# A nanobody against a phage tail assembly protein

Target, a phage tail assembly protein from Acetobacteraceae (possibly one domain of it): MSNVNDDPGIPEEVIEAMRPLRLRFQPIPYNGQSYDSMVLREPTGDELLKAGELKNPFEQTFALIAAVTGLPAIVVRKLPQRVIERVGEYFAPFTPPSPENAGAA

Starting nanobody: EVQLVESGGGLVQPGGSLRLSCAASGGTSSSGYVGWFRQAPGKEREFVAAIYRSEDITAYADSVKGRFTISADNSKNTAYLQMNSLKPEDTAVYYCAKPFLVFHWDWGQGTLVTVSS

The two are predicted to dock like this:
Amino acid sequence: MSNVNDDPGIPEEVIEAMRPLRLRFQPIPYNGQSYDSMVLREPTGDELLKAGELKNPFEQTFALIAAVTGLPAIVVRKLPQRVIERVGEYFAPFTPPSPENAGAA
Amino acid sequence: EVQLVESGGGLVQPGGSLRLSCAASGGTSSSGYVGWFRQAPGKEREFVAAIYRSEDITAYADSVKGRFTISADNSKNTAYLQMNSLKPEDTAVYYCAKPFLVFHWDWGQGTLVTVSS
Repeated sequence: MSNVNDDPGIPEEVIEAMRPLRLRFQPIPYNGQSYDSMVLREPTGDELLKAGELKNPFEQTFALIAAVTGLPAIVVRKLPQRVIERVGEYFAPFTPPSPENAGAA
Repeated sequence: EVQLVESGGGLVQPGGSLRLSCAASGGTSSSGYVGWFRQAPGKEREFVAAIYRSEDITAYADSVKGRFTISADNSKNTAYLQMNSLKPEDTAVYYCAKPFLVFHWDWGQGTLVTVSS
């Protein structure tokens, strides 16, 4: 559901077309396991709300990844920058620019 | 983060065409999502068009559908907005944007398009 202070402008058909995306990365060992992939999906409203309550943009991103993928937080914090950037692109339809700033330009 | 530079704006008569470019530098060379937005004097910034290449999605605001076409050239890290059948109502500063982190996007400085006879 679109909401948001409203006028983000991103069409609902973009949101509806998003499919789960598997991302692979160099293995990250943690607690006796090794993690080398994760699956992104559309977040729930609660997942978006909780991530949005954080102030630091990286913390927001890590929280949303952990919530959506179930990866341990420590593993999420070790993801390569190129993977983090790809995550931001995948989540973009669900995380439009904040309206409280009146636009970033 | 990436740096974005729009170009291609200018003065054009109603019914004319312009092609805007959004060149990206920094960050990865792969480009998943690029959005175009515009802001007319005295109005809120509004969505114009977006392309999300890994999912084969394009989208347009109703006010531009059928007249504008978004595309991208991954080898040049550049997105384009082809604007045809321009109307005075299309007059605005046009911005491109790319997400970097959730809720955080990188924006260009804007390029002015004026449609006037």

Everything here, structures and outcomes alike, is computed by a structure prediction model and has not been tested by experiment. Residues are numbered sequentially along each chain, not by an antibody scheme.

## The site

The modelled site on the target is mostly helical. One part is greasy: L48, A51, P57, F58, T61 and L64 lie near F91 and A92. Another is charged, with E85, R86 and E89 on a helix and R19 in a loop near M18. A further loop carries T95, P96 and P97.

The starting nanobody meets the greasy part with CDR3. Its L101 packs against target P57, F58 and T61, while V102 covers Q60, T61, L64, F91 and T95 and makes a backbone hydrogen bond to T61. F103 sits over A51 and G52, and W105 reaches A92 and P97. CDR2 faces the charged part, where Y52 and S54 both hydrogen-bond to R86. This design is the first incumbent.

## A59L/P99L

This variant replaces two binder residues, A59 in CDR2 and P99 in CDR3, with leucine, and its predicted binding is far weaker. In the incumbent, A59 packs on target P11, and P99 on E89 and A92. The model finds no placement for the variant that it trusts, so there are no new contacts to read. Leucine is bulkier than alanine and lacks proline's rigidity; either change could contribute. The incumbent stays.

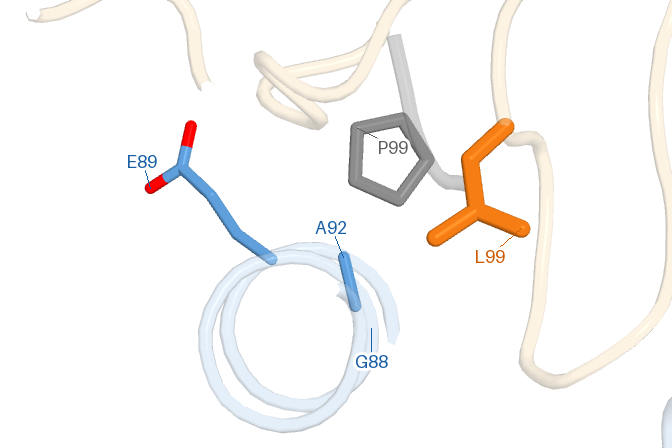
P99L near target G88, E89 and A92, with the old side chain in gray, the new one in orange and the target's residues in blue. Throughout, dashed lines are the polar contacts of just the one model drawn; the text follows the consensus of the predictions, so the two can differ.

## P99L/F100Y

P99L returns, now beside F100Y, and the variant comes out far behind in the prediction. The binder's F100 only grazes the target around F58, I84 and E85, so it has little contact to lose, whereas P99 has its packing on E89 and A92. Again no reliable pose emerges. Loss of the rigid proline is a plausible cause, though neither replacement is tested alone. The incumbent is unchanged.

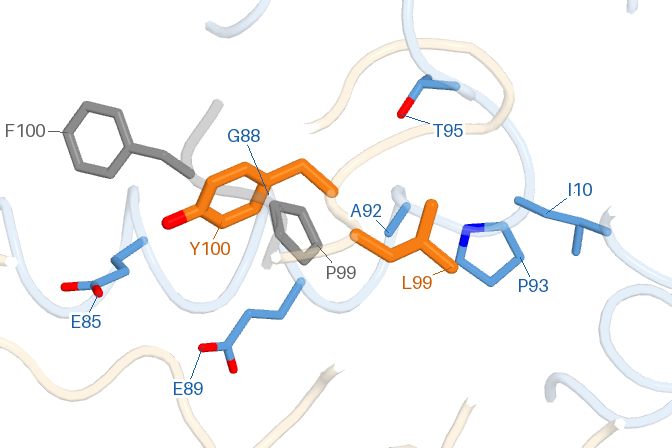
P99L and F100Y, laid onto the earlier design's pose, with target I10, E85, G88, E89, A92, P93 and T95.

## T28H/V102S

With T28H in CDR1 and V102S in CDR3, predicted affinity falls. T28 loses its packing on target E85, and H28 finds no lasting partner. S102 keeps the backbone hydrogen bond to T61 and adds one from its side chain, but packs only on T61, giving up Q60, L64, F91 and T95. Small, polar serine probably fills this greasy pocket less well than valine. Neighboring F103 gains L48 and L64, which does not make up the difference. The incumbent stays.

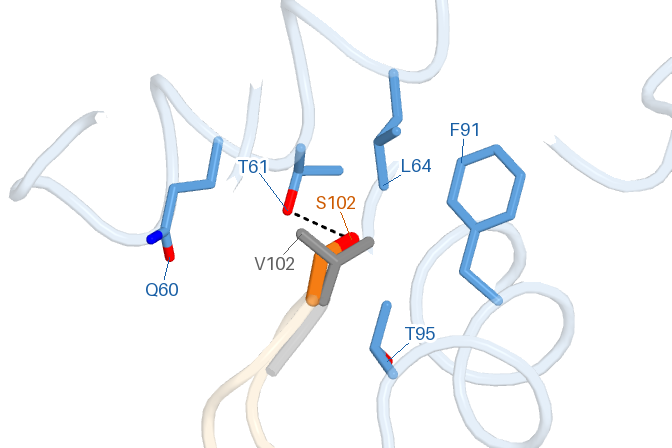
V102S beside target Q60, T61, L64, F91 and T95.

## Y52R/E55Y

These two CDR2 replacements give a variant that is predicted to bind worse. The incumbent's Y52 packs on target M18 and E89 and hydrogen-bonds to R86 and to the backbone of Y90; R52 merely brushes M18 and P93. E55 packs on M18, while Y55 touches nothing consistently. Contacts from I57 to V14 and A59 to P11 vanish too. Bringing arginine's positive charge to a surface that already holds R86 is a likely drawback. Neither replacement is kept.

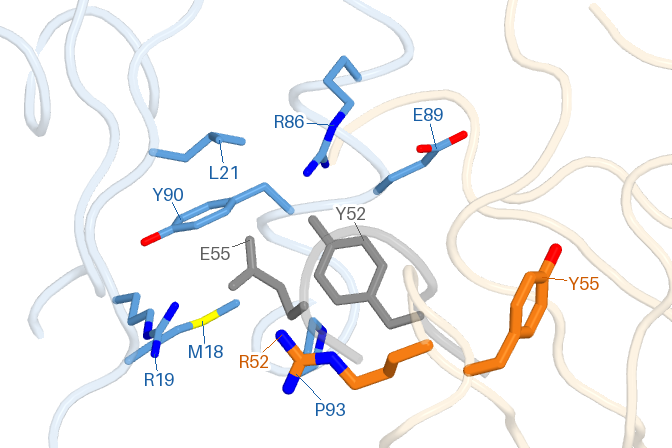
Y52R and E55Y with target M18, R19, L21, R86, E89, Y90 and P93.

## T28I/V102M

Isoleucine at 28 and methionine at 102 leave predicted binding much weaker. The incumbent's T28 packs on target E85, and V102 is the well-buried residue with the backbone bond to T61. The variant has no dependable pose, so the fate of those contacts is unknown. Methionine is greasy like valine but longer, and may not fit the same space; T28I could also matter. The incumbent holds.

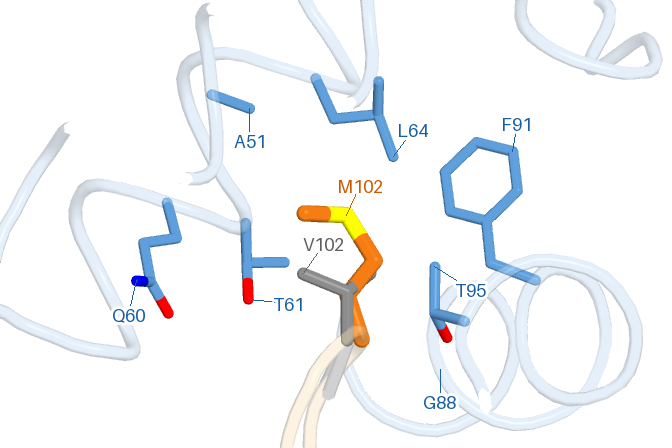
V102M with target A51, Q60, T61, L64, G88, F91 and T95.

## Y52R/S54D

Y52R is tried again, this time with S54D, and the predicted effect is negative. D54 does form a salt bridge with target R86, where S54 had a hydrogen bond. R52, however, sits near that same R86 with a like charge, and Y52's contacts are gone. The repulsion may offset what the aspartate brings, though the pair cannot be separated here. Neither replacement is carried forward.

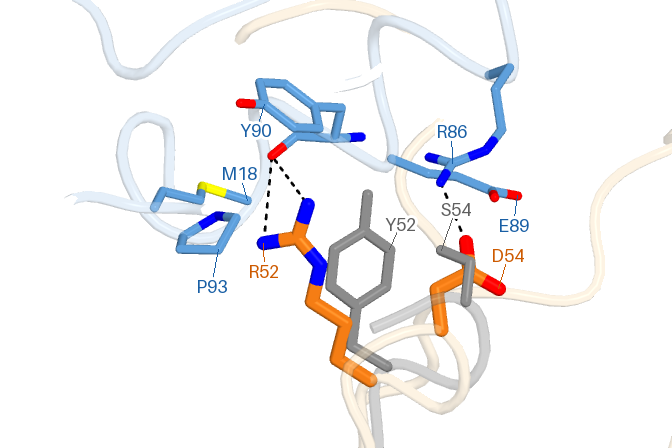
Y52R and S54D with target M18, R86, E89, Y90 and P93.

## T28H/K98D

T28H now comes with K98D at the start of CDR3, and the variant falls far behind the incumbent in the prediction. T28 packs on target E85; K98 has no steady contact. The model offers no trustworthy pose. K98D swaps a positive charge for a negative one on a binder that faces the target's E85 and E89, which could be unfavorable, but T28H is an equally open suspect. The incumbent remains.

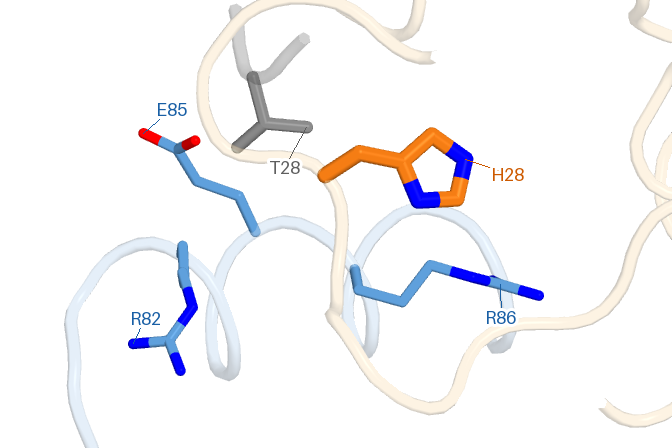
T28H near target R82, E85 and R86.

## Y33L/P99I

Leucine replaces Y33 in CDR1 and isoleucine replaces P99, and predicted affinity drops sharply. Both original residues pack on target A92, and P99 also on E89. No firm pose is found for the variant. Isoleucine, like leucine, is greasy but lacks proline's ring, so rigidity may matter at 99; the loss of Y33's aromatic ring is the other candidate. The incumbent stays.

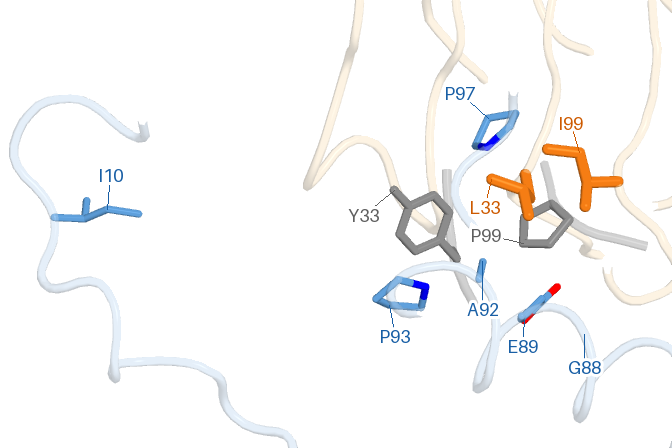
P99I and Y33L with target I10, G88, E89, A92, P93 and P97.

## G32Y/F103W/W105Y

Three replacements arrive together, one in CDR1 and two in CDR3, and the variant is predicted to bind better. G32 barely reaches target E89; Y32 packs on R86 and E89 and makes a backbone hydrogen bond to E89. W103 keeps F103's contacts with A51, G52, Q60 and T95, adds L48, and pairs backbone to backbone with T95. Y105 gives up I10 and A92, but packs on P96 and P97 while its side chain hydrogen-bonds to T95's backbone. The extra aromatic surface is a reasonable explanation, with credit shared among the three. Y32, W103 and Y105 all enter the new incumbent.

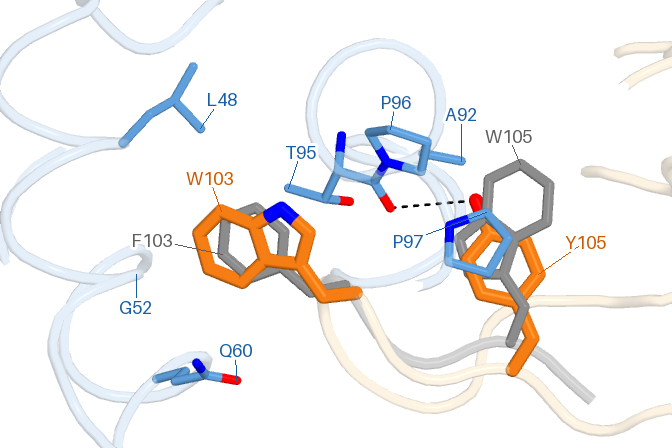
F103W and W105Y with target L48, G52, Q60, A92, T95, P96 and P97.

## S31Y/W103Y

Set against the new incumbent, S31Y with W103Y is predicted to bind worse. S31 hydrogen-bonds to target E89, and Y31 has no stable contact. Y103 keeps the backbone pairing with T95 and touches P96, but loses W103's packing on L48, A51, G52 and Q60. Tyrosine's smaller ring probably covers less of this greasy surface, although S31Y may contribute. W103 and S31 stay.

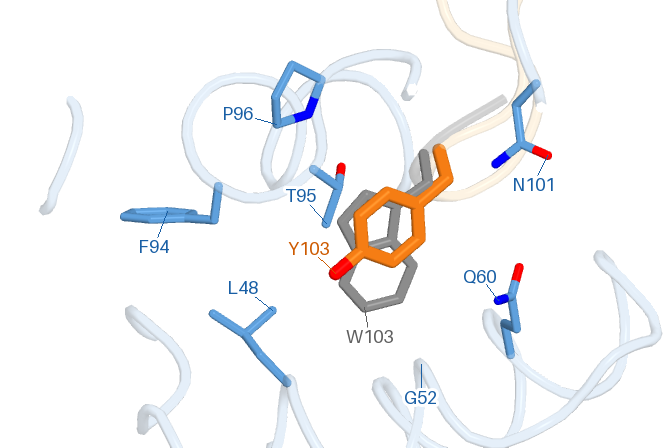
W103Y with target L48, G52, Q60, F94, T95, P96 and N101.

## F100D/Y105L

Here F100 becomes aspartate and Y105 leucine, and the variant comes out far behind. F100 only skims target I84 and E85. Y105 does more, packing on P96 and P97 and hydrogen-bonding to the backbone of T95. No confident arrangement is predicted for the pair. Leucine has neither an aromatic ring nor a polar group to replace what Y105 provides, which may be costly, but F100D is not cleared. The incumbent is unchanged.

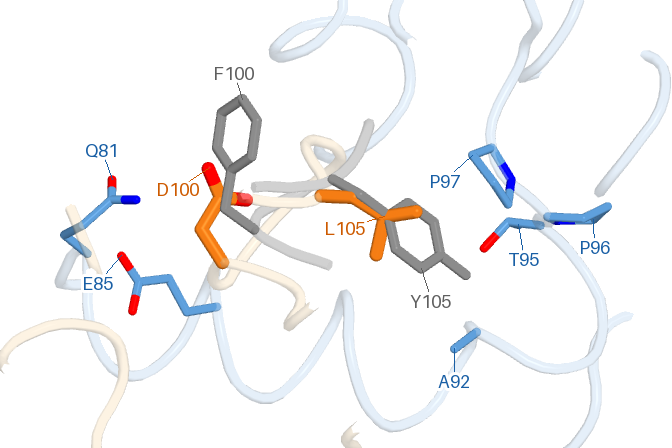
Y105L and F100D, laid onto the earlier design's pose, with target Q81, E85, A92, T95, P96 and P97.

## Y52N/F100D

F100D reappears, paired with Y52N, and this time the predicted effect is positive. In the incumbent Y52 no longer bonds to target R86; it packs on V14 and P93. N52 makes no steady contact, and D100 grazes I84 and E85 just as F100 did. Elsewhere S54 regains a hydrogen bond to R86, R45 bonds to the backbone of A102, and P99 packs on A92, while H104 and Y105 lose hydrogen bonds. These mixed contacts do not clearly explain the gain. N52 and D100 are carried forward.

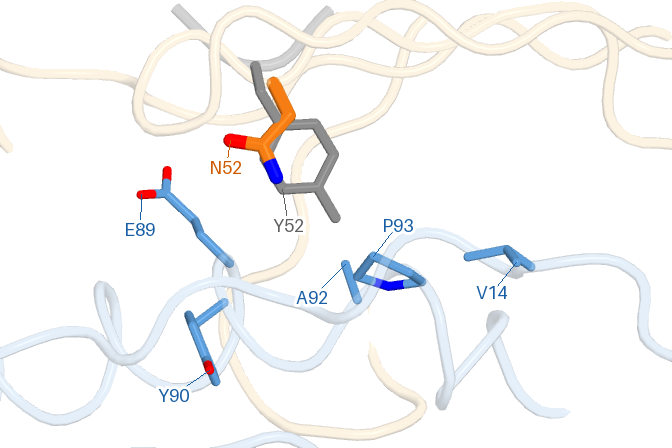
Y52N with target V14, E89, Y90, A92 and P93.

## S54D/D100L

S54D is tried without Y52R, alongside D100L, and the variant comes out ahead in the prediction. D54 forms a salt bridge with target R86, packs on M18 and Y90, and makes a backbone hydrogen bond to R19. Its neighbors join in: E55 packs on M18 and hydrogen-bonds to the backbone of R19, and D56 forms a salt bridge with R19. L100 still only grazes the target. Negative charge facing two arginines is the likely benefit, though D100L may share it. D54 and L100 join the incumbent.

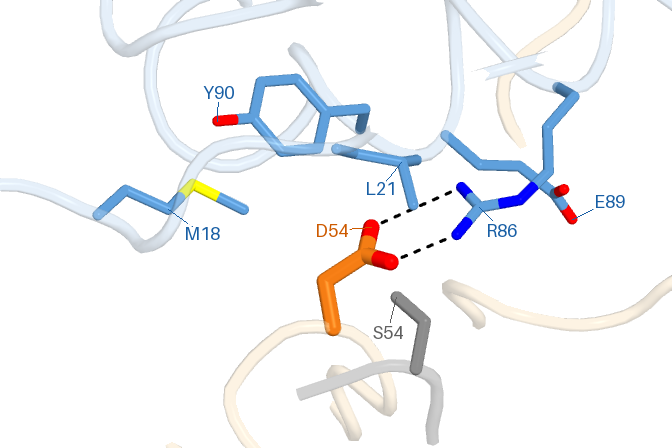
S54D with target M18, L21, R86, E89 and Y90.

## E55T/H104D

Threonine at 55 and aspartate at 104 make predicted binding much weaker. T55 loses E55's packing on target M18 and its bond to R19's backbone, barely meeting E16 instead. D104 still packs on P57 but drops N101 and the hydrogen bond to Q60. The whole pose shifts, costing Y32 its packing on E89 and D54 its packing on M18. Both new side chains are smaller than the old, which may leave contacts unmade. The incumbent keeps E55 and H104.

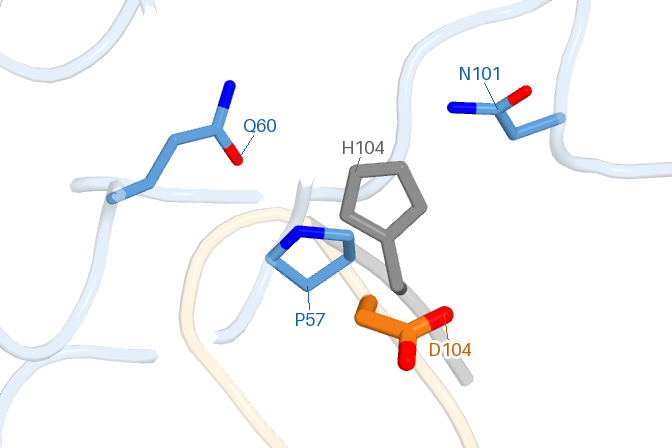
H104D with target P57, Q60 and N101.

## E55H/L101F

With histidine at 55 and phenylalanine at 101, the variant is predicted to bind worse. H55 packs on target M18 and Y90 but loses the hydrogen bond to R19's backbone, and D54 loses its own backbone bond to R19. F101 stays on P57 and F58, trading T61 for I84. Removing E55's negative charge near R19 may hurt; L101F may too. Neither replacement is kept.

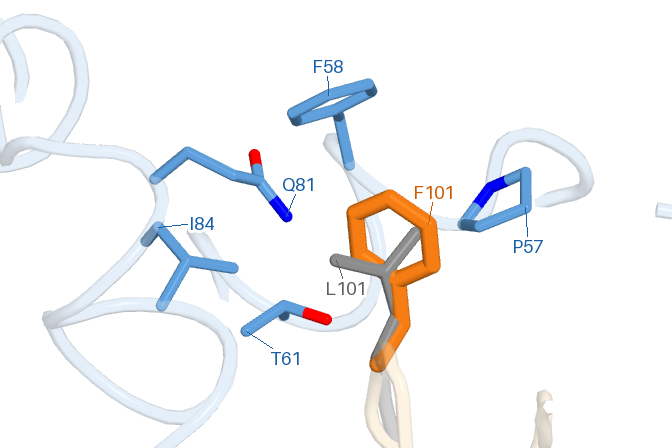
L101F with target P57, F58, T61, Q81 and I84.

## D54F/L100G

Phenylalanine at 54 and glycine at 100 send predicted affinity down sharply. F54 actually packs more widely, on target M18, L21, R86, E89 and Y90, and keeps the backbone bond to R19, but the salt bridge with R86 is gone. G100, like L100, makes only glancing contact. Losing the charge pairing is a plausible reason, with glycine's added loop flexibility another possibility. D54 and L100 remain.

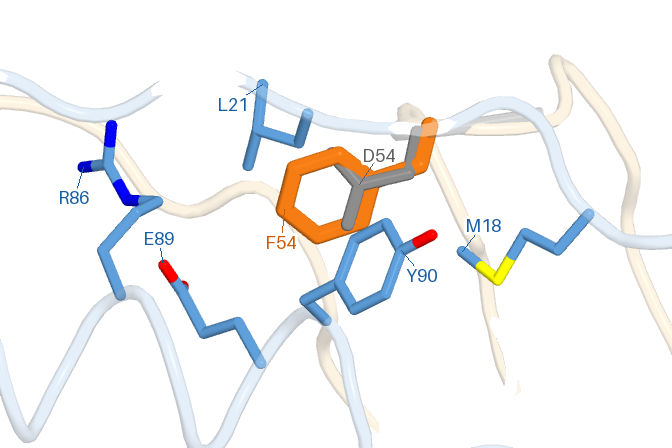
D54F with target M18, L21, R86, E89 and Y90.

## S31M/V102P

Methionine at 31 and proline at 102 leave the variant far behind in the prediction. S31 and M31 alike only brush target E89. P102 still packs on T61, L64, F91 and T95, but it loses Q60 and the backbone hydrogen bond to T61. That missing bond is the clearest visible change and may account for much of the fall, though S31M is untested alone. The incumbent stands.

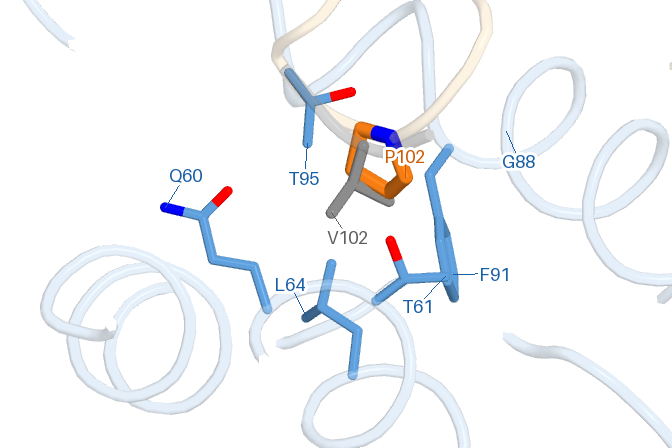
V102P with target Q60, T61, L64, G88, F91 and T95.

## The resulting design

The best design is the S54D/D100L variant. Relative to the start it carries G32Y, Y52N, S54D, F100L, F103W and W105Y, and its predicted binding is far stronger.

Final nanobody: EVQLVESGGGLVQPGGSLRLSCAASGGTSSSYYVGWFRQAPGKEREFVAAINRDEDITAYADSVKGRFTISADNSKNTAYLQMNSLKPEDTAVYYCAKPLLVWHYDWGQGTLVTVSS

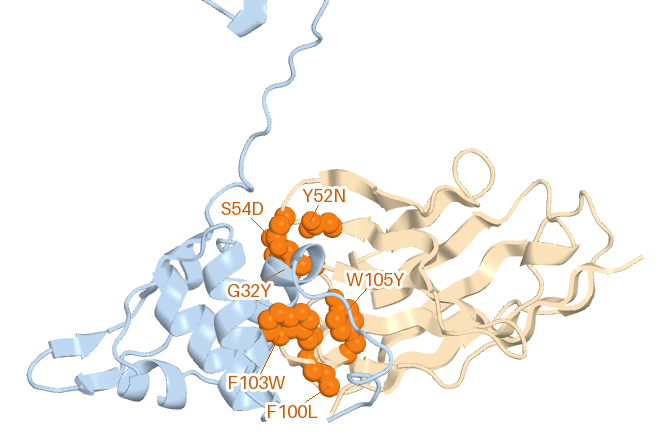
The whole final complex, with the target in pale blue, the binder in pale orange, and the side chains that differ from the start as orange spheres.

## What this target wants from a binder

The predictions favor a greasy, closely fitted CDR3. At 102, valine suits the pocket around target T61 and F91; serine, methionine and proline all accompany losses. A large aromatic at 103 is favored, tryptophan most of all, over A51, G52 and Q60. Leucine at 101 and histidine at 104 look worth keeping, as does tyrosine at 105 beside P96 and P97. Proline at 99 seems valuable, since every variant without it fares far worse.

CDR2 calls for negative charge. D54, E55 and D56 face target R19 and R86, and greasy packing at 54 does not appear to replace the salt bridge. Arginine at 52 is best avoided, while asparagine is tolerated there. In CDR1, tyrosines at 32 and 33 cover the stretch from R86 to P93.

Position 100 touches little, and its outcomes follow its partners more than its own side chain. Since every variant combined replacements, each of these preferences is an inference that single replacements could sharpen.